Antibody variants against a glutaredoxin-related protein

A proline in the short stretch between two cysteines marked the site on this target, a glutaredoxin-related protein from Peptostreptococcus. Around it lay a hydrophobic patch with an acidic rim. Binding was never measured; every structure and outcome here was computed.

Target sequence: MKKLYGSYLCPDCLPAIEFLENNNIDFEFVNITDSISSLKEFLYLRDNEAAFDNIKKENFVGIPCLVDNGKIYFQEEILNNEL

Starting antibody Fv: VH: QLQLQESGPGLVKPSETLTLTCTVSGGSITSKYSPWVWIRQPPGKGLEWIGHIYRPTITIYNPSLKSRVTVSVDTSKNQFSLKLNSVAATDTALYYCARDAVIGGGFGFDIWGQGTLVTVSS VL: QSALTQPASVSGSPGQSITISCTGTSSDIGNLNYVSWYQQHPGKAPELMIYKVSKRPSGVSDRFSGSKSGNTASLTISGLQAEDEADYYCSSIGEDIETVFGGGTKLTVL

Here is the predicted structure of the unmutated complex.
């Protein structure tokens, strides 16, 4: 099951959610602003995956972030259907 | 094709509550991909965003109006509504409902109602 | 919530190009690319002309184009025509997912 980490309070996340839903791509939405447990799940990923190294250097949160079989996709990759 | 139509009173007294309804036809309000929006325009002035409702439980409001505004959805009637409490003369405006097209990596109000004028006067 | 700054009016002659500016902050324009432009003729509802800074919805003439540099977005209308005379509003969605409009620009075709 693909996991999308994001928030409904994040403007970059809404187009990604819309794209996945419109293309009938199954995913679990992990809303990182909904609970501390969801936030911690994301932060574990963000702090342990090299894909986030530049994101952390630039002080970005790193959402939307889609995870599929260990592969990590950010917004532009999602919207360009590079899945 | 999707159409939006505002309805409600044309005249409201100061301190009362304004309630407006937007009826959606030619499509379903239960679409989870597009926020539903209220926007107003005082006579001779510019556009002011009031708020969005995305999915039935997620609302985002203009901070200047947040304490007085509620937007809600009635799926059984295919409608969404604006409630503005404690109105004053400065709430006199043409009120629009709109759809925010959250597609193609962007946002835009691509479908608008015709607008309904609300005058706040004693 | 801050308003976006637009000139109150611009004018041009038929066939010319004109540009309308829209200036905000890093949080509403500079850091994101969610700028849209609306055309409003008198007595009518606004019409979406540009979204995501530079994209045109279907049916909008390619005479309309959008761009952004820093905290300033621009709408350019080439080959100006009498029917382009209208009010133009920019709008942005900022980092807090709040929508803000510019004050509007009245375009006069001379």
């Amino acid at each position: 099951m693909k996991k999308l980490y994001g928030s409904y309070l994040c403007p970059d996340c809404l187009p990604a959610i819309e794209f996945l839903e419109n293309n009938n791509i199954d995913f679990e939405f992990v809303n990182i602003t909904d609970s501390i447990s969801s936030l911690k799940e994301f932060l574990y990923l963000r702090d342990n995956e090299a894909a986030f190294d530049n994101i952390k250097k630039e002080n970005f949160v790193g959402i939307p972030c889609l995870v599929d079989n260990g592969k990590i996709y950010f917004q532009e990759e999602i919207l360009n259907n590079e899945l | 094709q999707l159409q939006l139509q505002e309805s409600g009173p044309g005249l409201v007294k100061p301190s009362e509550t304004l309630t407006l309804t937007c009826t959606v036809s030619g499509g379903s309000i239960t679409s989870k991909y597009s926020p539903w929006v209220w926007i107003r325009q005082p006579p001779g002035k510019g556009l002011e965003w009031i708020g969005h409702i995305y999915r039935p439980t997620i609302t985002i409001y203009n901070p200047s109006l947040k304490s007085r505004v509620t937007v809600s959805v009635d799926t059984s009637k295919n409608q969404f509504s604006l409630k503005l409490n404690s109105v004053a003369a400065t709430d006199t405006a043409l009120y629009y409902c709109a759809r925010d097209a959250v597609i193609g990596g962007g946002f835009g109000f691509d479908i608008w109602g015709q607008g309904t004028l609300v005058t706040v006067s004693s | 919530q801050s308003a976006l700054t637009q000139p109150a009016s611009v004018s041009g002659s038929p066939g010319q190009s004109i540009t309308i500016s829209c200036t905000g902050t890093s949080s509403d324009i500079g850091n994101l690319n969610y700028v849209s432009w609306y055309q409003q003729h008198p007595g009518k509802a606004p019409e979406l002309m540009i979204y995501k800074v530079s994209k045109r919805p279907s049916g909008v003439s390619d005479r309309f184009s959008g761009s952004k540099s820093g905290n300033t977005a621009s709408l350019t209308i080439s080959g100006l025509q009498a029917e382009d005379e209208a009010d133009y509003y920019c709008s942005s969605i900022g980092e807090d997912i709040e929508t803000v409009f510019g004050g509007g620009t009245k375009l006069t075709v001379l």

Numbering runs sequentially along each chain, and antibody residues are marked VH or VL. The starting Fv covered target Tyr8, Leu9, Pro11, Leu14 and Pro15, and reached the acids Asp12, Glu18 and Glu21. Each design was built on the best one so far, called the parent.

Checked in silico, VH Y33L/F107Y with VL I97V looked like a large upgrade and became the parent. VH Tyr33 had rested on target Glu18, Glu21 and Asn22, whereas leucine met Leu14 and Ile17, plausibly better company for a nonpolar side chain. VH Tyr107, in CDR-H3, kept the phenylalanine's packing and added a hydrogen bond to the target Pro11 backbone. VL Val97 traded target Leu14 for Cys10. The share of each change could not be separated.

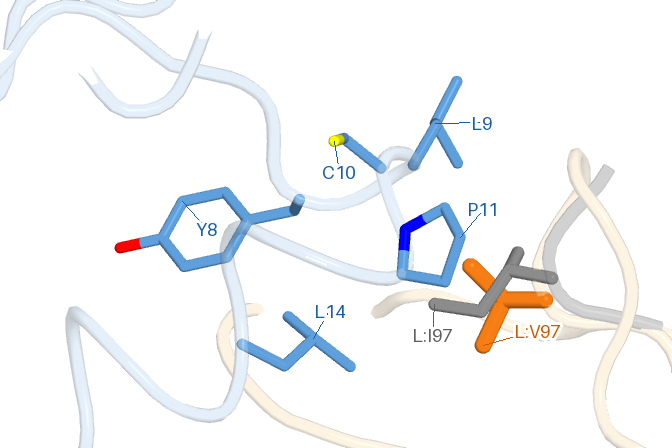
VL I97V is shown with the old side chain gray, the new one orange, and target Leu9, Cys10, Pro11 and Leu14 blue. These views use one predicted model apiece and draw its polar contacts as dashes; the text goes by what most predictions agree on, which may be fewer bonds.

Next to the parent, the VL N31R/L32Y/V97I design was predicted to bind worse. In CDR-L1, VL Arg31 reached target Phe60, and VL Tyr32 added Asp12 to the leucine's contact with Pro11. VL Ile97 returned from target Cys10 to Leu14, while VH Pro56 left target Tyr8. These contacts did not clearly explain the decline.

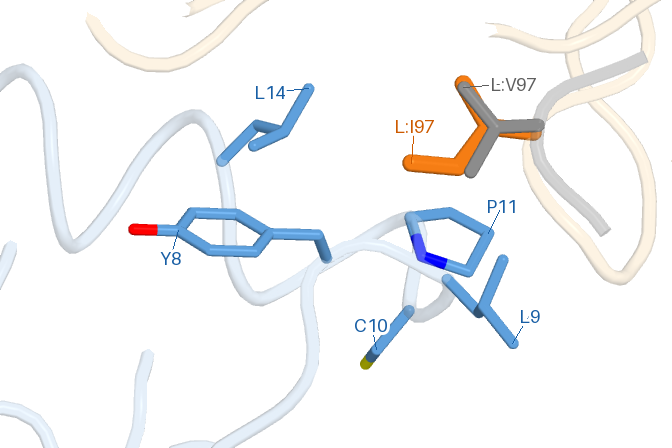
VL V97I is shown beside target Leu9, Cys10, Pro11 and Leu14.

After VH R55T/I103E/Y107W, modelled binding moved sharply downward, and the complex could not be placed reliably. Threonine removed the charge behind VH Arg55's salt bridge to target Glu21, and glutamate replaced an isoleucine that had grazed target Glu18. A more negative surface probably suited this acidic helix poorly.

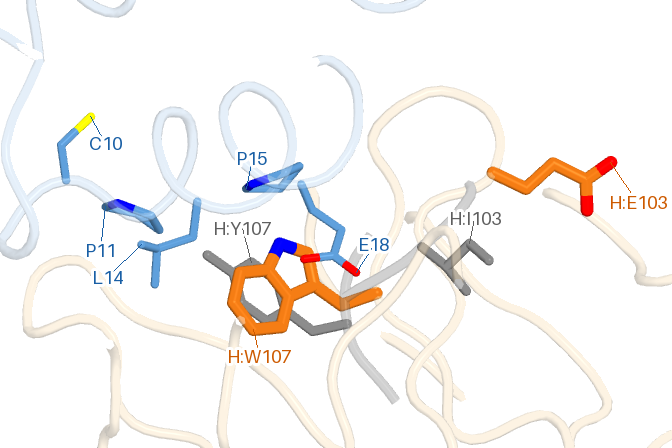
VH Y107W/I103E is shown with target Pro11, Leu14, Pro15 and Glu18.

In silico, VH P56F/V102H with VL Y34D looked like a large downgrade, with no dependable structure. The parent's VH Pro56 and Val102 had lain against target Tyr8 and the Leu14 helix, respectively. VL Tyr34 had hydrogen-bonded to target Asp12 and Gln75; a short aspartate might miss those partners and repel Asp12.

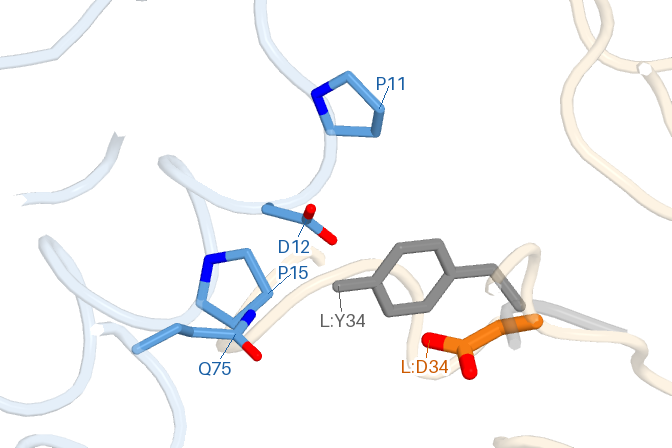
VL Y34D is laid onto the parent's pose near target Pro11, Asp12 and Gln75.

Compared with the parent, VH R55N/V102F with VL L32R was expected to bind far worse. VH Phe102 kept the valine's partners, and VL Arg32 gained a salt bridge to target Asp12. However, VH Asn55 lost the bridge to target Glu21, and VH Tyr54 let go of target Tyr8. The new charge pair apparently could not offset the losses in CDR-H2.

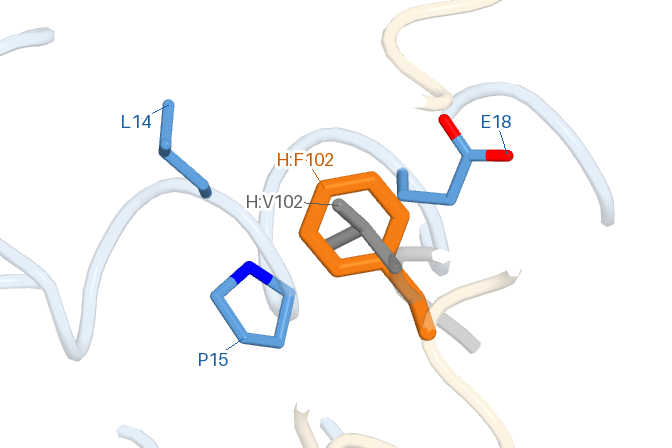
VH V102F is shown against target Leu14, Pro15 and Glu18.

Per the model, VH R55N/P56W/I58W sent binding steeply downward. VH Trp58 extended the isoleucine's coverage from target Tyr8 to Leu9, but VH Trp56 lost the proline's contact with Tyr8. The bridge to target Glu21 and VH Tyr54's hold on Tyr8 disappeared again, so extra bulk seemed a poor substitute.

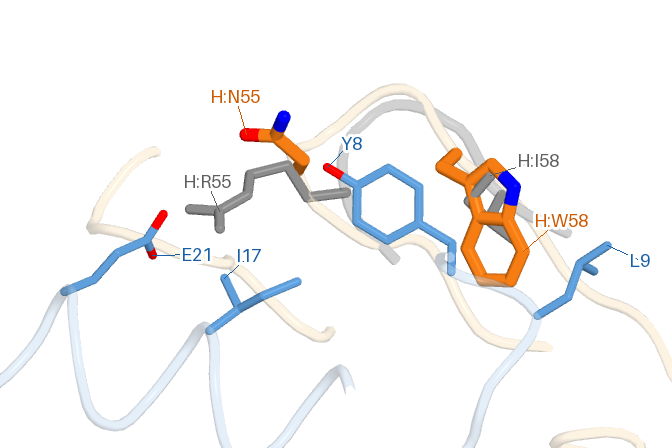
VH I58W/R55N is shown with target Tyr8, Leu9 and Glu21.

When modelled, VH P56Q/I60T/G105S looked like a large downgrade, and its placement was uncertain. VH Pro56 had leaned on target Tyr8, VH Ile60 had brushed Leu9, and VH Gly105 had skimmed Pro15 and Leu79. All three changes put polar groups by nonpolar surfaces, a possible cost.

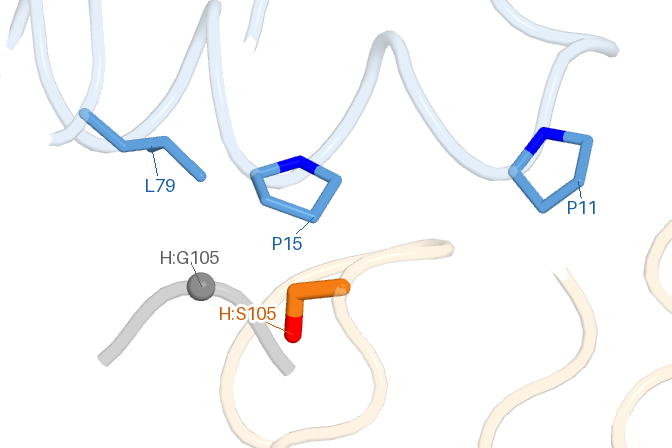
VH G105S is laid onto the parent's pose near target Pro11, Pro15 and Leu79.

Beside the parent, VH R55K/G105R with VL G94N was predicted to bind worse. VH Lys55 preserved the bridge to target Glu21, but VH Arg105 found no lasting partner and VL Asn94 stayed peripheral. VH Leu33 lost target Leu14 and Ile17, and VH Tyr54 swapped its hydrogen bond from target Tyr8 to Glu18. Keeping the charge was evidently not enough.

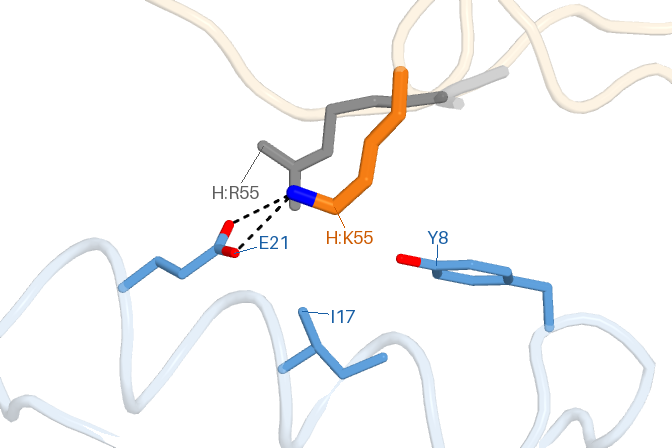
VH R55K is shown with target Tyr8, Ile17 and Glu21.

With VH P56S/I58A/G105K, computed binding fell far below the parent's, and no trustworthy arrangement emerged. VH Pro56 and Ile58 had both pressed against target Tyr8. Serine and alanine offered less nonpolar surface to cover that ring, though the lysine may also have contributed.

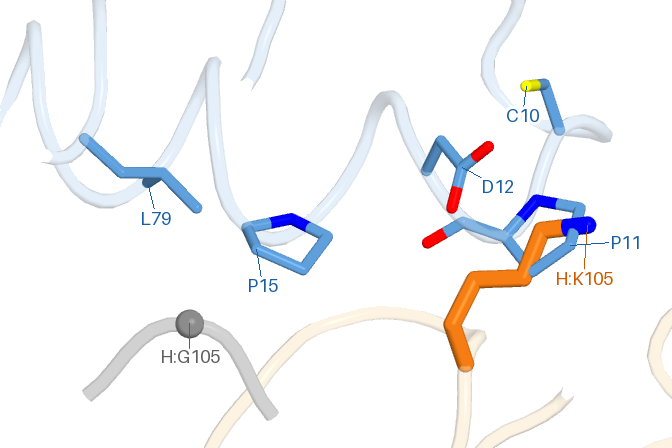
VH G105K is laid onto the parent's pose near target Asp12, Pro15 and Leu79.

Checked computationally, VH I103R/Y107V with VL L32H looked like a large downgrade, leaving the new contacts unknown. VH Tyr107 had spanned target Pro11, Leu14 and Pro15, and valine had neither its reach nor its hydroxyl. The other changes put polar side chains where nonpolar ones had met target Glu18 and Pro11.

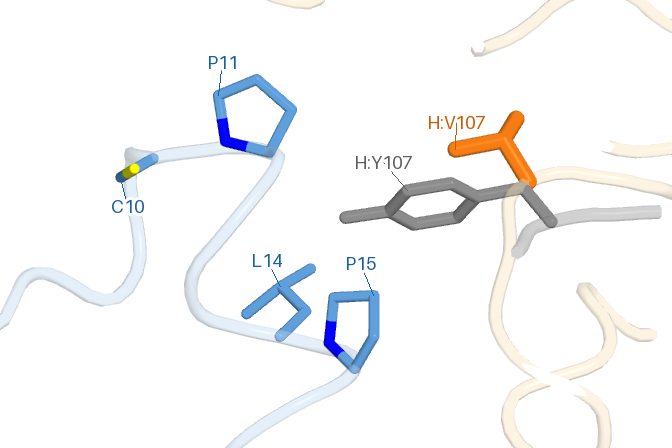
VH Y107V is laid onto the parent's pose beside target Pro11, Leu14 and Pro15.

Relative to the parent, VH I60L with VL Y34T/V97L was predicted to bind far worse, without a reliable binding geometry. Both leucines kept nonpolar character at positions near target Leu9. The likelier culprit was VL Thr34, probably too short to repeat the tyrosine's hydrogen bonds to target Asp12 and Gln75.

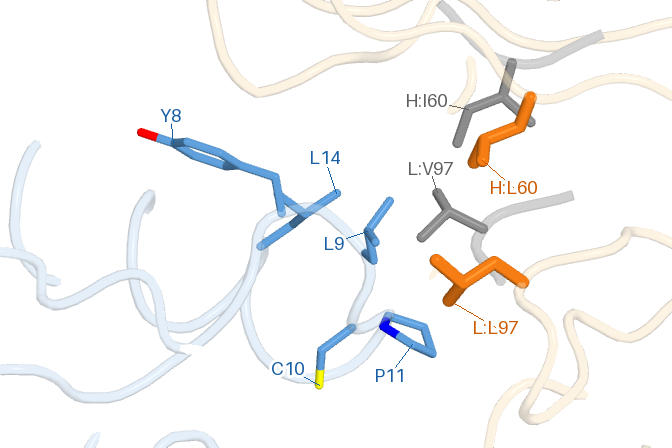
VL V97L and VH I60L are shown with target Leu9, Cys10 and Pro11.

After VH Y54M with VL K52R/G94Y, modelled binding moved downward. VH Met54 still touched target Tyr8 and Leu14 but lacked the tyrosine's hydrogen bond to the Tyr8 backbone, which may have mattered. VL Arg52 lost a faint contact with target Leu79, and VL Tyr94, like the glycine, only grazed Pro11.

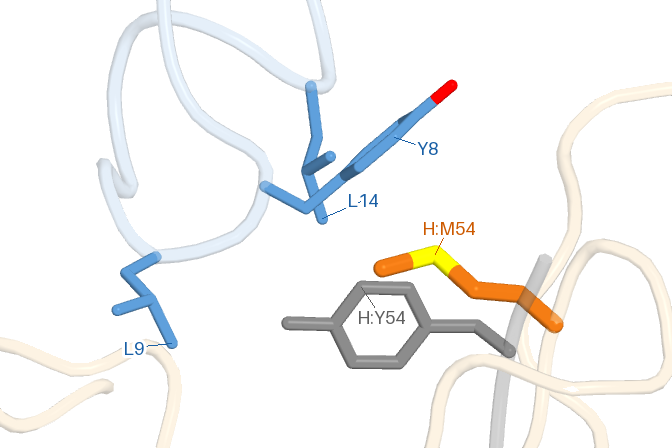
VH Y54M is shown beside target Tyr8, Leu9 and Leu14.

In silico, VH Y54E with VL L32I/Y34L looked like a large downgrade, and the model could not settle on a complex. VL Ile32 was a conservative change by target Pro11. The others removed two hydrogen-bonding tyrosines, and the glutamate risked burying a charge against target Tyr8 and Leu14.

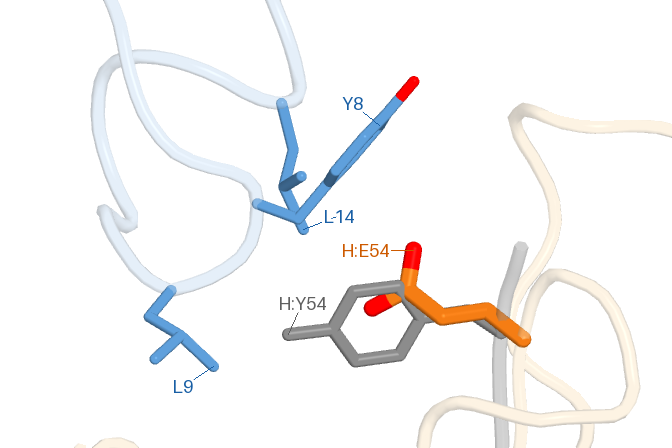
VH Y54E is laid onto the parent's pose beside target Tyr8, Leu9 and Leu14.

Next to the parent, VH Y54V/R55K with VL G94I was expected to bind far worse. VH Val54 kept target Leu14 but lost Tyr8, and VL Ile94 stayed marginal. This time VH Lys55 made no salt bridge, suggesting that lysine's reach to target Glu21 depended on its neighbours.

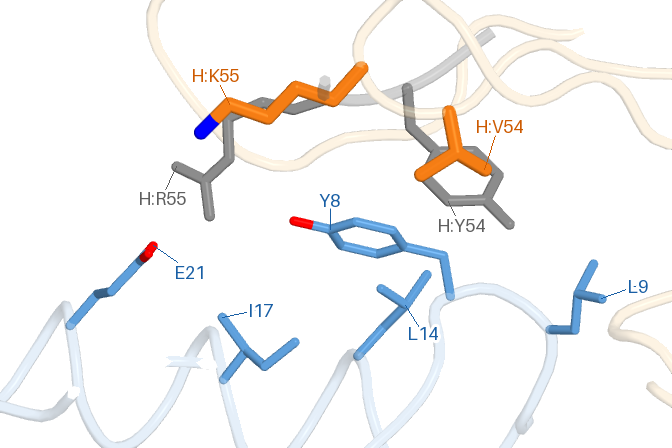
VH Y54V/R55K is shown with target Tyr8, Leu14 and Glu21.

Per the model, VH D100L with VL N31R/L32Y moved binding upward, and this design became the parent. VL Arg31 again reached target Phe60, and VL Tyr32 covered Pro11 and Asp12. VL Asp96 gained a backbone-to-backbone hydrogen bond with target Leu9, while VL Val97 shifted from Cys10 and Pro11 to Leu14. Neither residue at VH 100 made steady contact with the target. The same VL pair had fared worse alongside VL V97I, so VH Leu100 may have helped indirectly by shaping CDR-H3, or keeping VL Val97 may have mattered.

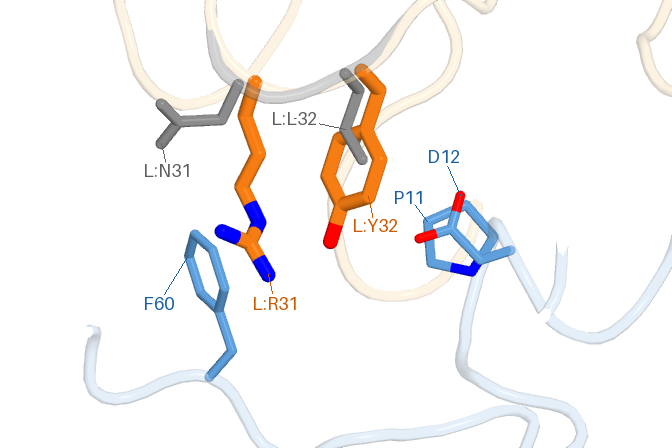
VL L32Y/N31R is shown with target Pro11, Asp12 and Phe60.

Modelled on this new parent, VH G105W/Y107W with VL R31W looked like a downgrade. VH Trp105 reached target Leu79 and Asn80. VH Trp107 kept the backbone hydrogen bond to target Pro11 but stopped packing against it, and VL Trp31 lost target Phe60. Those losses plausibly outweighed the gain at the edge.

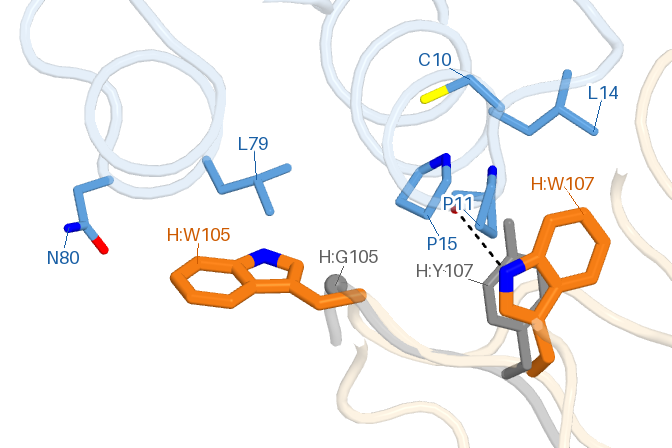
VH Y107W/G105W is shown with target Pro11, Pro15, Leu79 and Asn80.

Against the parent, VH V102E with VL Y34R/K52L was predicted to bind far worse, with no credible placement. Glutamate replaced a valine lying on target Pro15 and Glu18, inviting repulsion. VL Arg34 complemented target Asp12 in charge but gave up a ring that had covered Pro11 and Pro15. VL Lys52 had only brushed target Leu79.

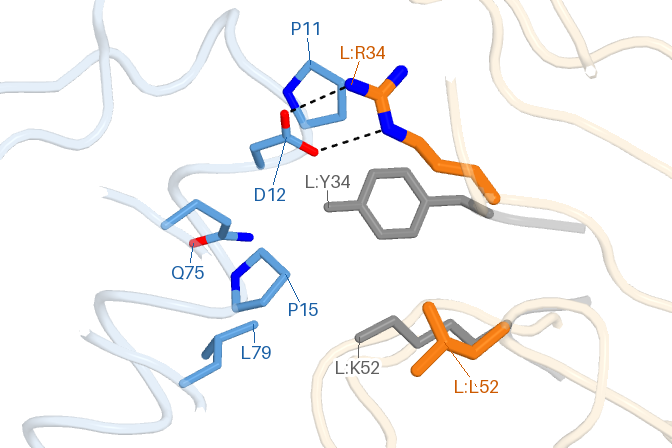
VL Y34R/K52L is laid onto the parent's pose near target Asp12, Gln75 and Leu79.

The best design overall carried VH Y33L/D100L/F107Y and VL N31R/L32Y/I97V. It was predicted to bind far better than the start, with a confidently modelled interface.

Final sequence: VH: QLQLQESGPGLVKPSETLTLTCTVSGGSITSKLSPWVWIRQPPGKGLEWIGHIYRPTITIYNPSLKSRVTVSVDTSKNQFSLKLNSVAATDTALYYCARLAVIGGGYGFDIWGQGTLVTVSS VL: QSALTQPASVSGSPGQSITISCTGTSSDIGRYNYVSWYQQHPGKAPELMIYKVSKRPSGVSDRFSGSKSGNTASLTISGLQAEDEADYYCSSIGEDVETVFGGGTKLTVL

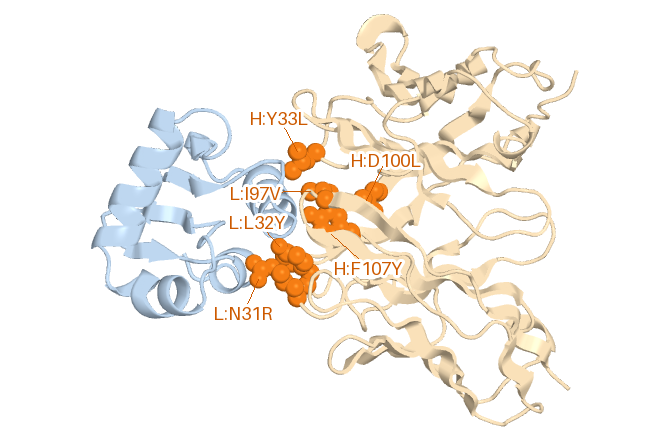
The final complex is shown with the target pale blue, the antibody pale orange, and side chains that differ from the start as orange spheres.

The predictions favored tyrosines that both packed and hydrogen-bonded: VH Tyr54 at target Tyr8, VH Tyr107 at target Pro11, and VL Tyr34 at target Asp12 and Gln75. Around them, they favored modest nonpolar side chains over the hydrophobic patch, namely VH Leu33, Pro56, Ile58 and Val102, and VL Val97. At the rim, the favored design paired VH Arg55 with target Glu21, VL Tyr32 with target Asp12, and VL Arg31 with target Phe60. Because changes came in groups, each preference remained an inference. Designs fared worse when they replaced those three tyrosines or VH Arg55, added acids near the acidic rim, thinned the cover on target Tyr8, or put a side chain on VH Gly105.